Nanobody design against a Priestia DUF1433 protein

A phenylalanine on a short helix marks the modelled binding site of this target, a DUF1433 domain-containing protein from Priestia. Around it lie a strand and other helices, one rich in acidic residues.

Target sequence: MSDQELAEQHGKKMKPAIKKLLKEQDINHFITSIHFEDDIYINPMGHIIVDGYVNNDPKYSFSADLLMTSKEVGSLSTSPELSEKFIDKDEEARLLKEAEEEDKQNSGK

Starting nanobody: DVQLQASGGGSVQAGGSLRLSCVASQNTSLFKYVGWYRQVPGSQRERVALIRGVILFYAGSVEGRFTISRDNAKNSIYLQMNNLKPEDSAVYYCRALGKGSYWGQGTQVTVSS

Predicted starting complex, target first:
């Protein structure tokens, strides 16, 4: 088997793990469908790349970085548009407000 | 208590690069989120890049130019900033969120045109 054929085999096998990660991040229940691009490839660092998008819209894209020797996803990058759907915005707003209050107190010293 | 020490800021010309570092007093893998925010005077801090587990998040304004990474052996989080623009000028804060919420002191990045 060529390196490319092995990468395709491994990338296809890892699709359920990628779906699981995406669903675990989907705290706001945004995802209605997950599509994987057919082209599974090896990047210059020798990592296997599986790209895709959610909700039939390529702006909600993701890219999984896999190692041939690992049963786990190495990293999963999401487009900014998709990332925004995974953030707990109420929690972030509260924490930023707390930081602002701390800055006001410290500057008044 | 958790302490975060940020460094690597400075002045560069547009198109230049900088690498920010943040050293944590505890293993960064213990936190729910780690990453970087930035702030210009008069505005709220804005998210730049975060790591949550294996998931990497980037603001649209920095996608493709900035890379966040983590080195657990050094309890460190990095932000590699390439092709810098004047609008990237800000105070950059590292952040760790877990059982508590922690911010580093800011490090100034100034990009001149």
């Amino acid at each position: 088997m060529s390196d490319q054929e092995l990468a395709e085999q491994h990338g296809k096998k890892m699709k359920p793990a990628i779906k699981k990660l995406l669903k675990e991040q989907d705290i706001n229940h945004f995802i209605t469908s997950i599509h994987f691009e057919d082209d599974i490839y090896i990047n210059p660092m020798g990592h296997i790349i599986v790209d895709g998008y959610v909700n039939n819209d390529p702006k909600y894209s993701f890219s999984a970085d896999l190692l041939m020797t690992s049963k786990e996803v190495g990293s999963l990058s999401t487009s900014p548009e998709l990332s925004e759907k995974f953030i707990d915005k109420d929690e972030e707003a509260r924490l930023l407000k707390e930081a602002e209050e701390e800055d006001k107190q410290n500057s008044g010293k | 208590d958790v302490q975060l020490q940020a460094s690597g800021g400075g002045s560069v010309q547009a198109g230049g690069s900088l690498r920010l570092s943040c050293v944590a007093s505890q293993n960064t893998s213990l936190f729910k989120y780690v990453g970087w925010y930035r702030q210009v005077p008069g505005s709220q801090r804005e998210r730049v890049a975060l790591i949550r587990g294996v998931i990497l998040f980037y603001a649209g304004s920095v996608e493709g130019r900035f890379t966040i990474s983590r080195d657990n052996a050094k309890n460190s989080i990095y932000l590699q900033m390439n092709n810098l623009k004047p609008e990237d000028s800000a105070v950059y804060y590292c952040r760790a969120l877990g059982k508590g919420s922690y911010w580093g002191q800011g490090t100034q990045v100034t990009v001149s045109s």

All structures and outcomes were computed by structure prediction, not measured. Numbering runs sequentially along each chain, not by an antibody scheme.

At the start, the binder's CDR2 paired with the target strand at Leu76 and Thr78 and reached target Leu21, Gln25 and Phe86. The binder's framework faced target Glu84, Glu92, Leu96 and Asp103. Each round altered the working design, the best so far.

Round 1 tried R52L+I55Y in CDR2, and predicted binding fell sharply. Binder Arg52 had hydrogen-bonded to target Gln25 and the Phe86 backbone, which a leucine side chain cannot do, while Ile55 had rested on target Gln25 and Leu76. No reliable pose emerged, and neither change could be singled out.

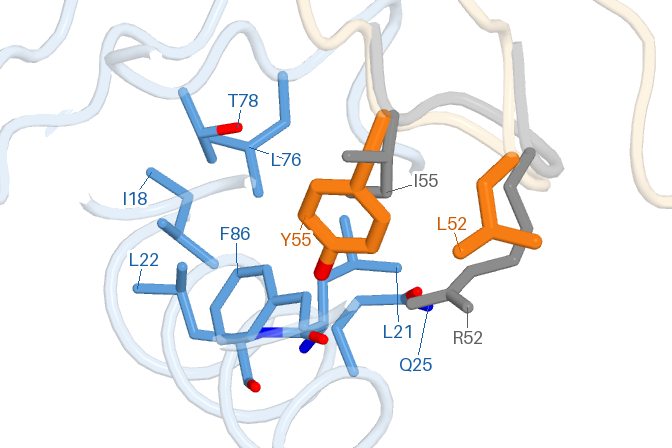
R52L+I55Y laid onto the earlier pose near target Gln25, Leu76 and Phe86, with old side chains gray, new ones orange and target residues blue. In every panel, a dashed line is a polar contact in that particular model; the description keeps to bonds found in a majority of the models.

Round 2, Y33L+F57R, was predicted to be a much worse binder. Tyr33 in CDR1 had only grazed target Glu91, but Phe57 in CDR2 had lain against target Ser83, Phe86 and Ile87. A charge may suit that largely nonpolar patch poorly, though the model gave no dependable pose to check.

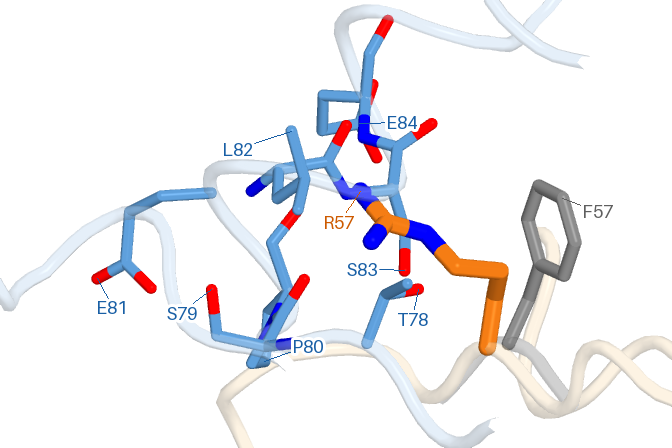
F57R laid onto the earlier pose near target Pro80, Ser83 and Glu84.

In round 3, R52H+L56I was expected to leave the nanobody less able to bind. His52 kept the hydrogen bond to target Gln25 but lost the one to Phe86. Ile56 gave up Leu56's backbone bonds to target Leu76 and Thr78, and binder Phe57 slipped off Phe86. Weaker strand pairing was a plausible cause.

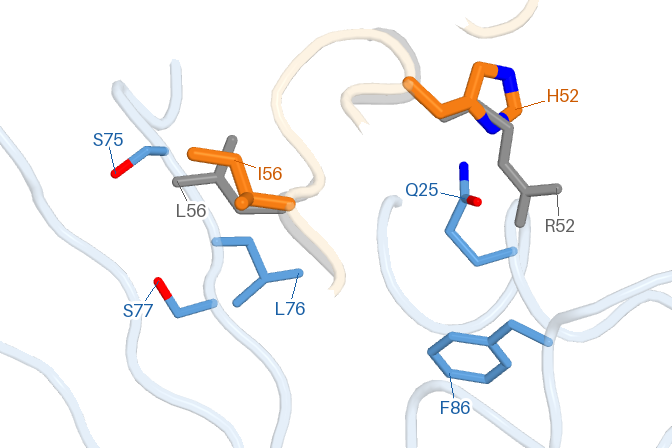
R52H+L56I beside target Gln25, Leu76 and Phe86.

Round 4's F57M yielded a far firmer predicted grip. Met57 still touched target Ser83 and Ile87, though not Phe86. Binder Arg52 now settled against target Gln25 and Phe86, and Leu56 gained a hydrogen bond to Thr78. The flexible methionine may have let CDR2 seat better than the rigid ring had. It was carried forward.

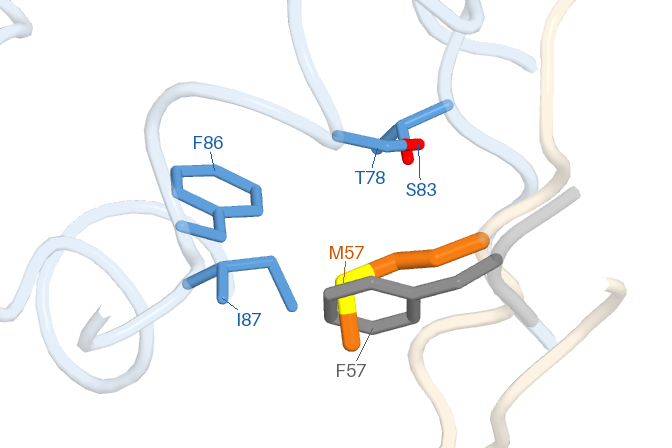
F57M beside target Ser83, Phe86 and Ile87.

In round 5, I55R+L56T greatly lowered predicted affinity. It put a charge where binder Ile55 had met target Gln25 and Leu76, and a small, branched residue where Leu56 had lain on Ser75. Either could have disturbed the strand pairing, but the pose was too uncertain to tell.

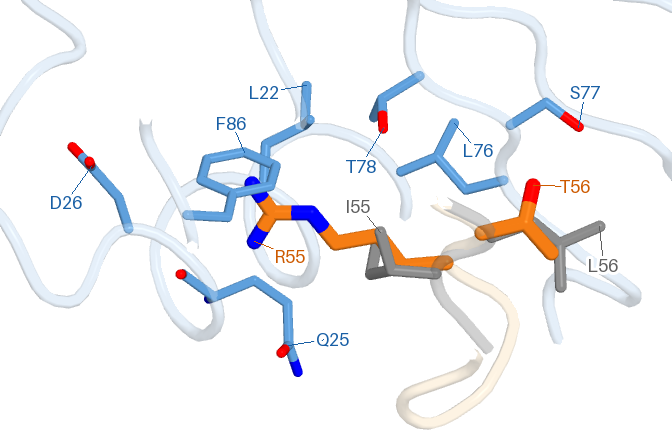
I55R+L56T laid onto the earlier pose near target Gln25, Leu76 and Thr78.

For round 6, M57F+G100R, the prediction was much weaker binding. Phe57 regained target Phe86, but the contacts that binder Arg52 and Leu56 had gained in round 4 vanished. Arg100 in CDR3 found no lasting partner, and new bonds from binder Tyr33 and Arg95 to target Glu92 did not compensate. Given round 4, the returning ring was the likelier cause.

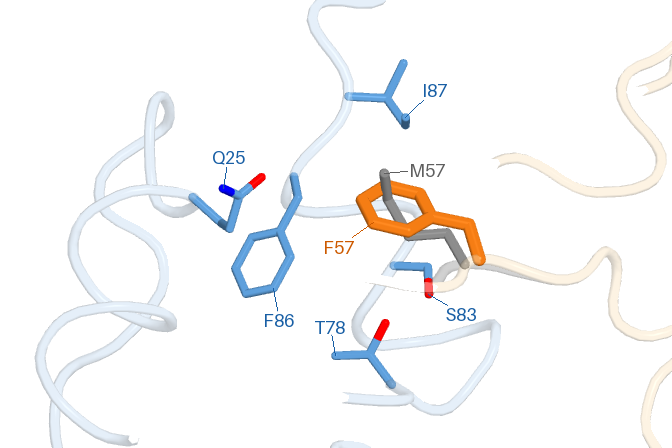
M57F beside target Ser83, Phe86 and Ile87.

Round 7, I55F+L97N, came out as a better binder in the model. Phe55 kept target Gln25 and Leu76 and also reached Leu21, Leu22 and Thr78, a mostly nonpolar surface suited to a ring. Asn97 in CDR3 lost Leu97's hold on target Leu95, which binder Arg95 now touched. The round 4 gains at Arg52 and Leu56 disappeared, yet the pair became the working design.

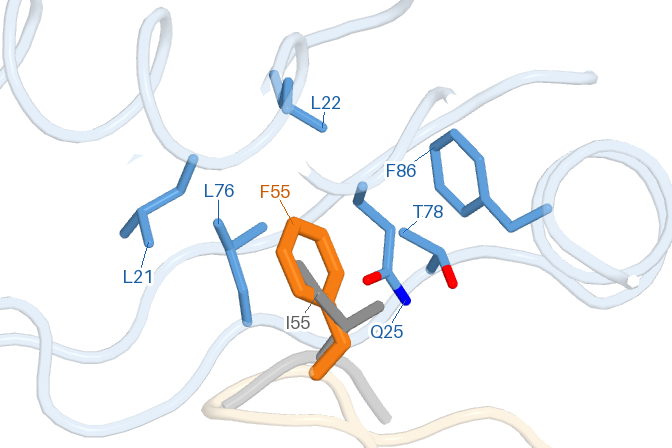
I55F among target Leu21, Leu22, Gln25 and Leu76.

In round 8, L30D was predicted to leave the nanobody about as able to bind. Neither leucine nor aspartate at this CDR1 position made steady contact with the target, and the change was not kept.

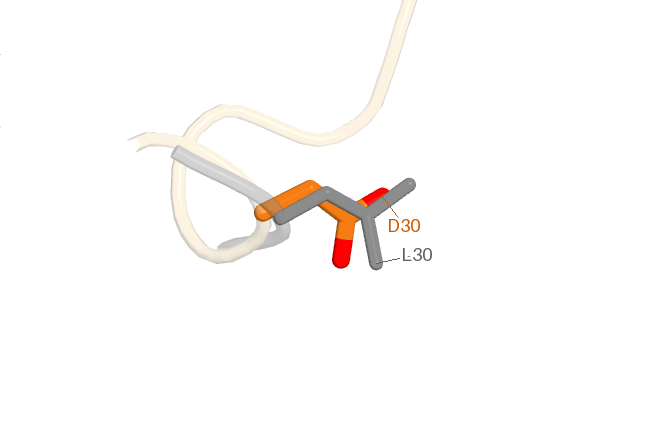
L30D, with no target residue close enough to be drawn.

Round 9's Y33D+N97L gave a firmer modelled grip. Leu97 again covered target Leu95, a natural nonpolar match, and binder Phe55 extended to target Phe86. Asp33 lost the tyrosine's faint touch on target Glu91, and a few other contacts with that helix lapsed. The restored leucine may have helped, but it was not tested alone. Both changes were kept.

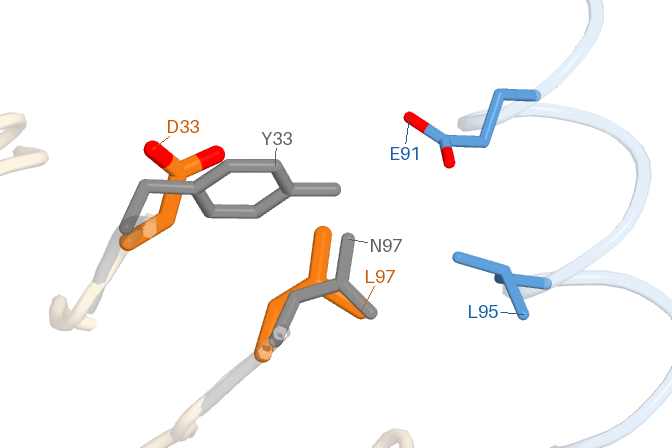
Y33D+N97L near target Glu91 and Leu95.

In round 10, M57I lowered computed affinity. Binder Met57 by then lay against target Gln25, Ser83 and Phe86, whereas Ile57 reached only Ser83. The shorter, branched side chain apparently could not span the patch, so methionine stayed.

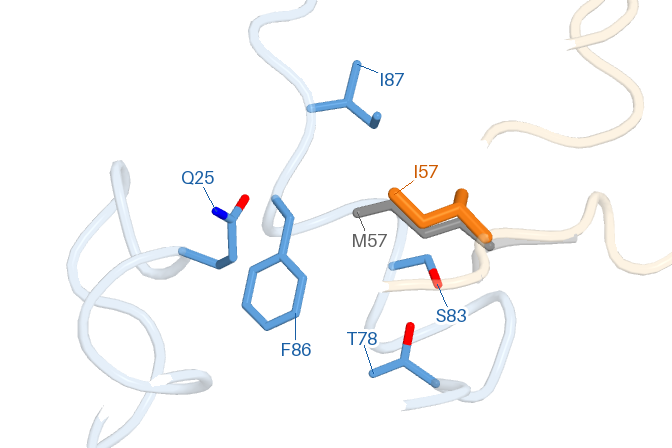
M57I beside target Gln25, Ser83 and Phe86.

With K32S+L56Y in round 11, predicted binding was essentially flat. Ser32 in CDR1 gave up the salt bridge to target Glu91, and binder Leu97 left target Leu95. Tyr56 preserved the backbone pairing and the contact with target Ser75. The salt bridge seemed dispensable in this combination, which was not adopted.

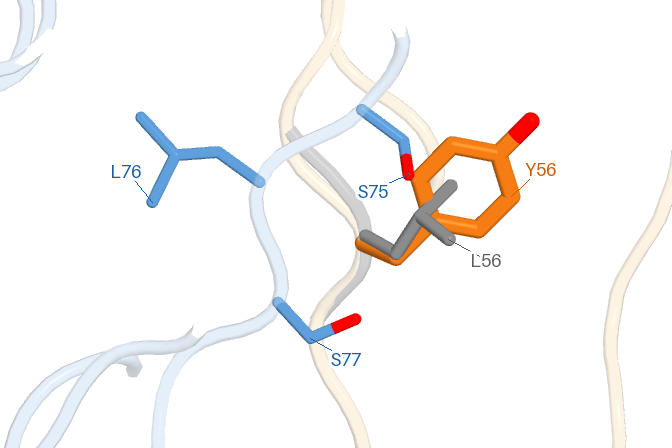
L56Y along target Ser75, Leu76 and Ser77.

Round 12, V54S+F55H, was modelled as a worse binder. Ser54 kept its backbone bond to target Leu76 but lost Leu21. His55 hydrogen-bonded to target Gln25 and Thr78 but left Leu21 and Leu22, while binder Arg52 lost its bond to Gln25. Uncovering the target leucines may have cost more than the polar contacts returned.

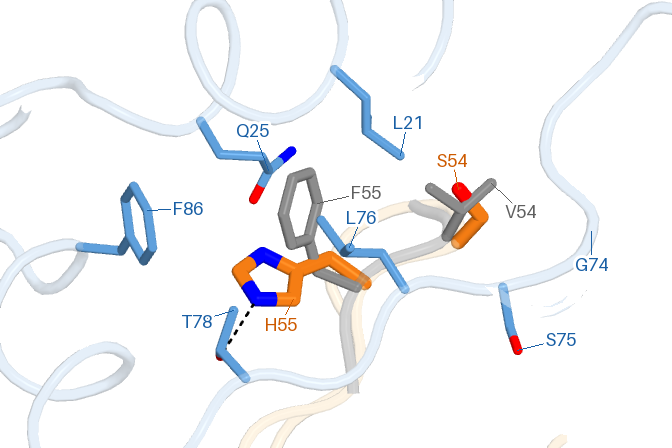
V54S+F55H beside target Leu21, Gln25, Leu76 and Thr78.

In round 13, G98K+S101A in CDR3 left the expected ability to bind about the same. Lys98, like the glycine, had no steady partner. Ala101 leaned on target Leu95, which the serine had only brushed, as binder Leu97 lost it. One contact seemed to replace another, and the working design stood.

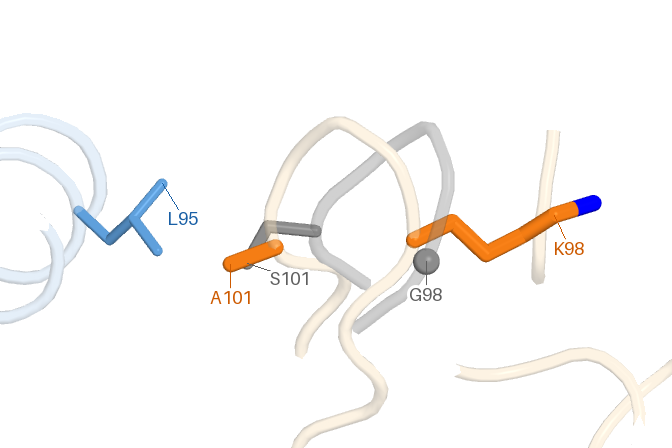
G98K+S101A near target Leu95.

Round 14's L50D+R52S in CDR2 loosened the predicted grip. Ser52 still bonded to target Gln25 but no longer to Phe86. Asp50 lost a slight contact with target Ile87, and binder Arg47 lost its salt bridge to Glu84. Extra negative charge near this acidic surface may have contributed.

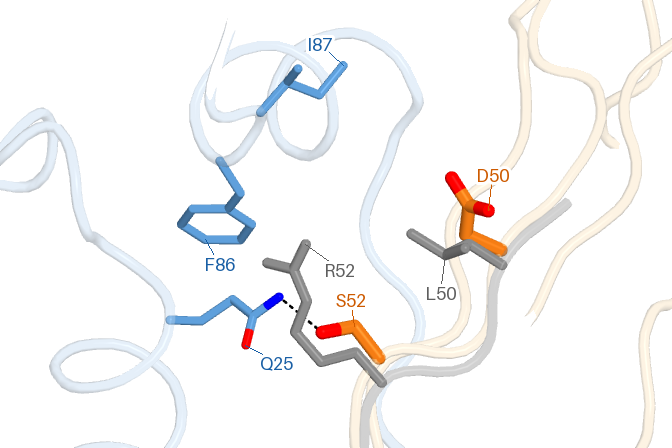
L50D+R52S near target Gln25, Phe86 and Ile87.

In round 15, K32R+R52N kept predicted affinity roughly unchanged and was not retained. Arg32 maintained the salt bridge to target Glu91, though binder Asp33 now sat near that like charge. Asn52 lost the hydrogen bonds to target Gln25 and Phe86. Losing Arg52's bonds therefore seemed insufficient to explain the earlier declines.

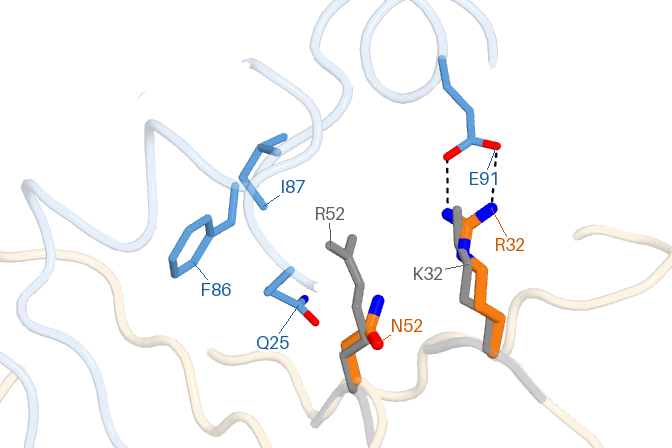
K32R+R52N near target Gln25, Phe86 and Glu91.

For round 16, F55G, computed binding stayed about level. Gly55 lost the ring's broad packing and only skimmed target Gln25 and Leu76. Binder Arg52 rearranged its bonding to Gln25, and Ser101 met target Leu95. These shifts hardly explained the result, which cautioned against crediting the ring alone for round 7. Phe55 stayed.

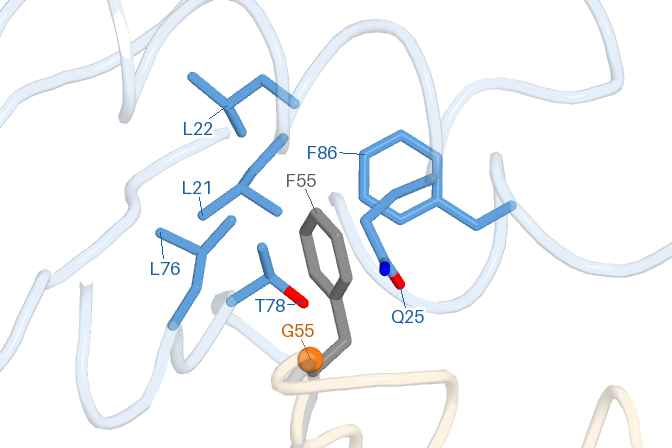
F55G among target Leu21, Leu22, Gln25 and Leu76.

Round 17, V54W, was predicted to make a worse binder. Trp54 kept the contact with target Leu21 and the backbone bond to Leu76, and added Gly74. The contacts did not account for the decline, though the bulky ring may have fitted awkwardly beside the strand.

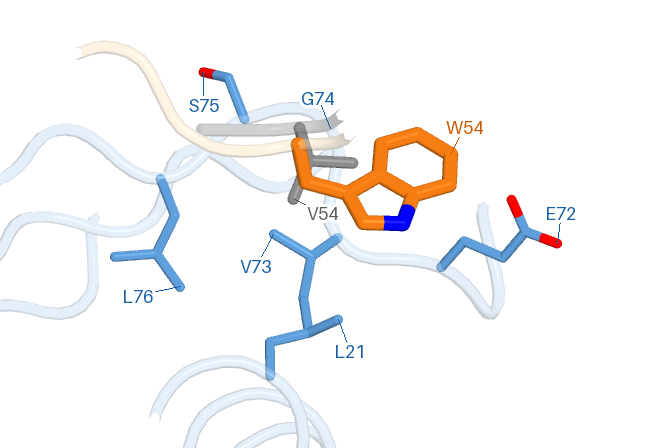
V54W beside target Leu21, Gly74 and Leu76.

In round 18, L56E+L97F left the nanobody less able to bind in the model. Glu56 kept the backbone pairing but traded packing on target Ser75 for a hydrogen bond to Ser77. Phe97 touched target Glu91 as well as Leu95. Another charge against an acidic target, or the larger ring, could have been responsible.

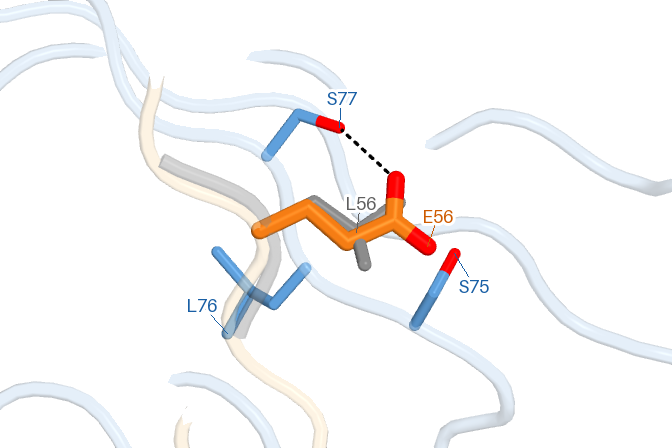
L56E along target Ser75, Leu76 and Ser77.

The best design was that of round 9, carrying Y33D+I55F+F57M, with Leu97 restored. It was predicted to bind far better than the start, with a confidently modelled interface.

Final nanobody: DVQLQASGGGSVQAGGSLRLSCVASQNTSLFKDVGWYRQVPGSQRERVALIRGVFLMYAGSVEGRFTISRDNAKNSIYLQMNNLKPEDSAVYYCRALGKGSYWGQGTQVTVSS

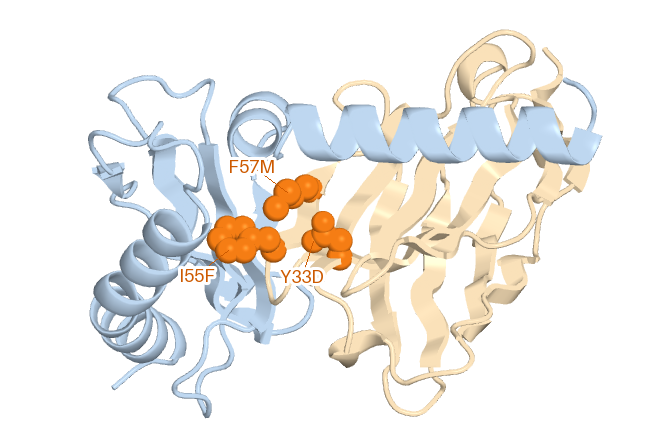
The final complex, with the target pale blue, the binder pale orange and side chains that differ from the start as orange spheres.

The predictions favor a binder whose CDR2 backbone, at positions 54 and 56, pairs with target Leu76 and Thr78. The clearest side-chain preference was at binder position 57, where flexible, nonpolar methionine beat phenylalanine and isoleucine beside target Ser83 and Phe86. Valine suited position 54 against target Leu21, and leucine or tyrosine suited 56. Phenylalanine at 55 covered the target leucines, although glycine did about as well. Binder Arg52's hydrogen bonds and Lys32's salt bridge appeared replaceable.

Beyond CDR2, the favored design set binder Arg45 and Arg47 against target Asp103, Glu84 and Glu92, and Tyr37, Leu97 and Trp103 against target Leu95 and Leu96. Of these binder residues, only Leu97 was varied. The predictions argue against tryptophan at 54 and, more tentatively because the changes came in pairs, against charges at 50 or 55 to 57 and isoleucine or threonine at 56.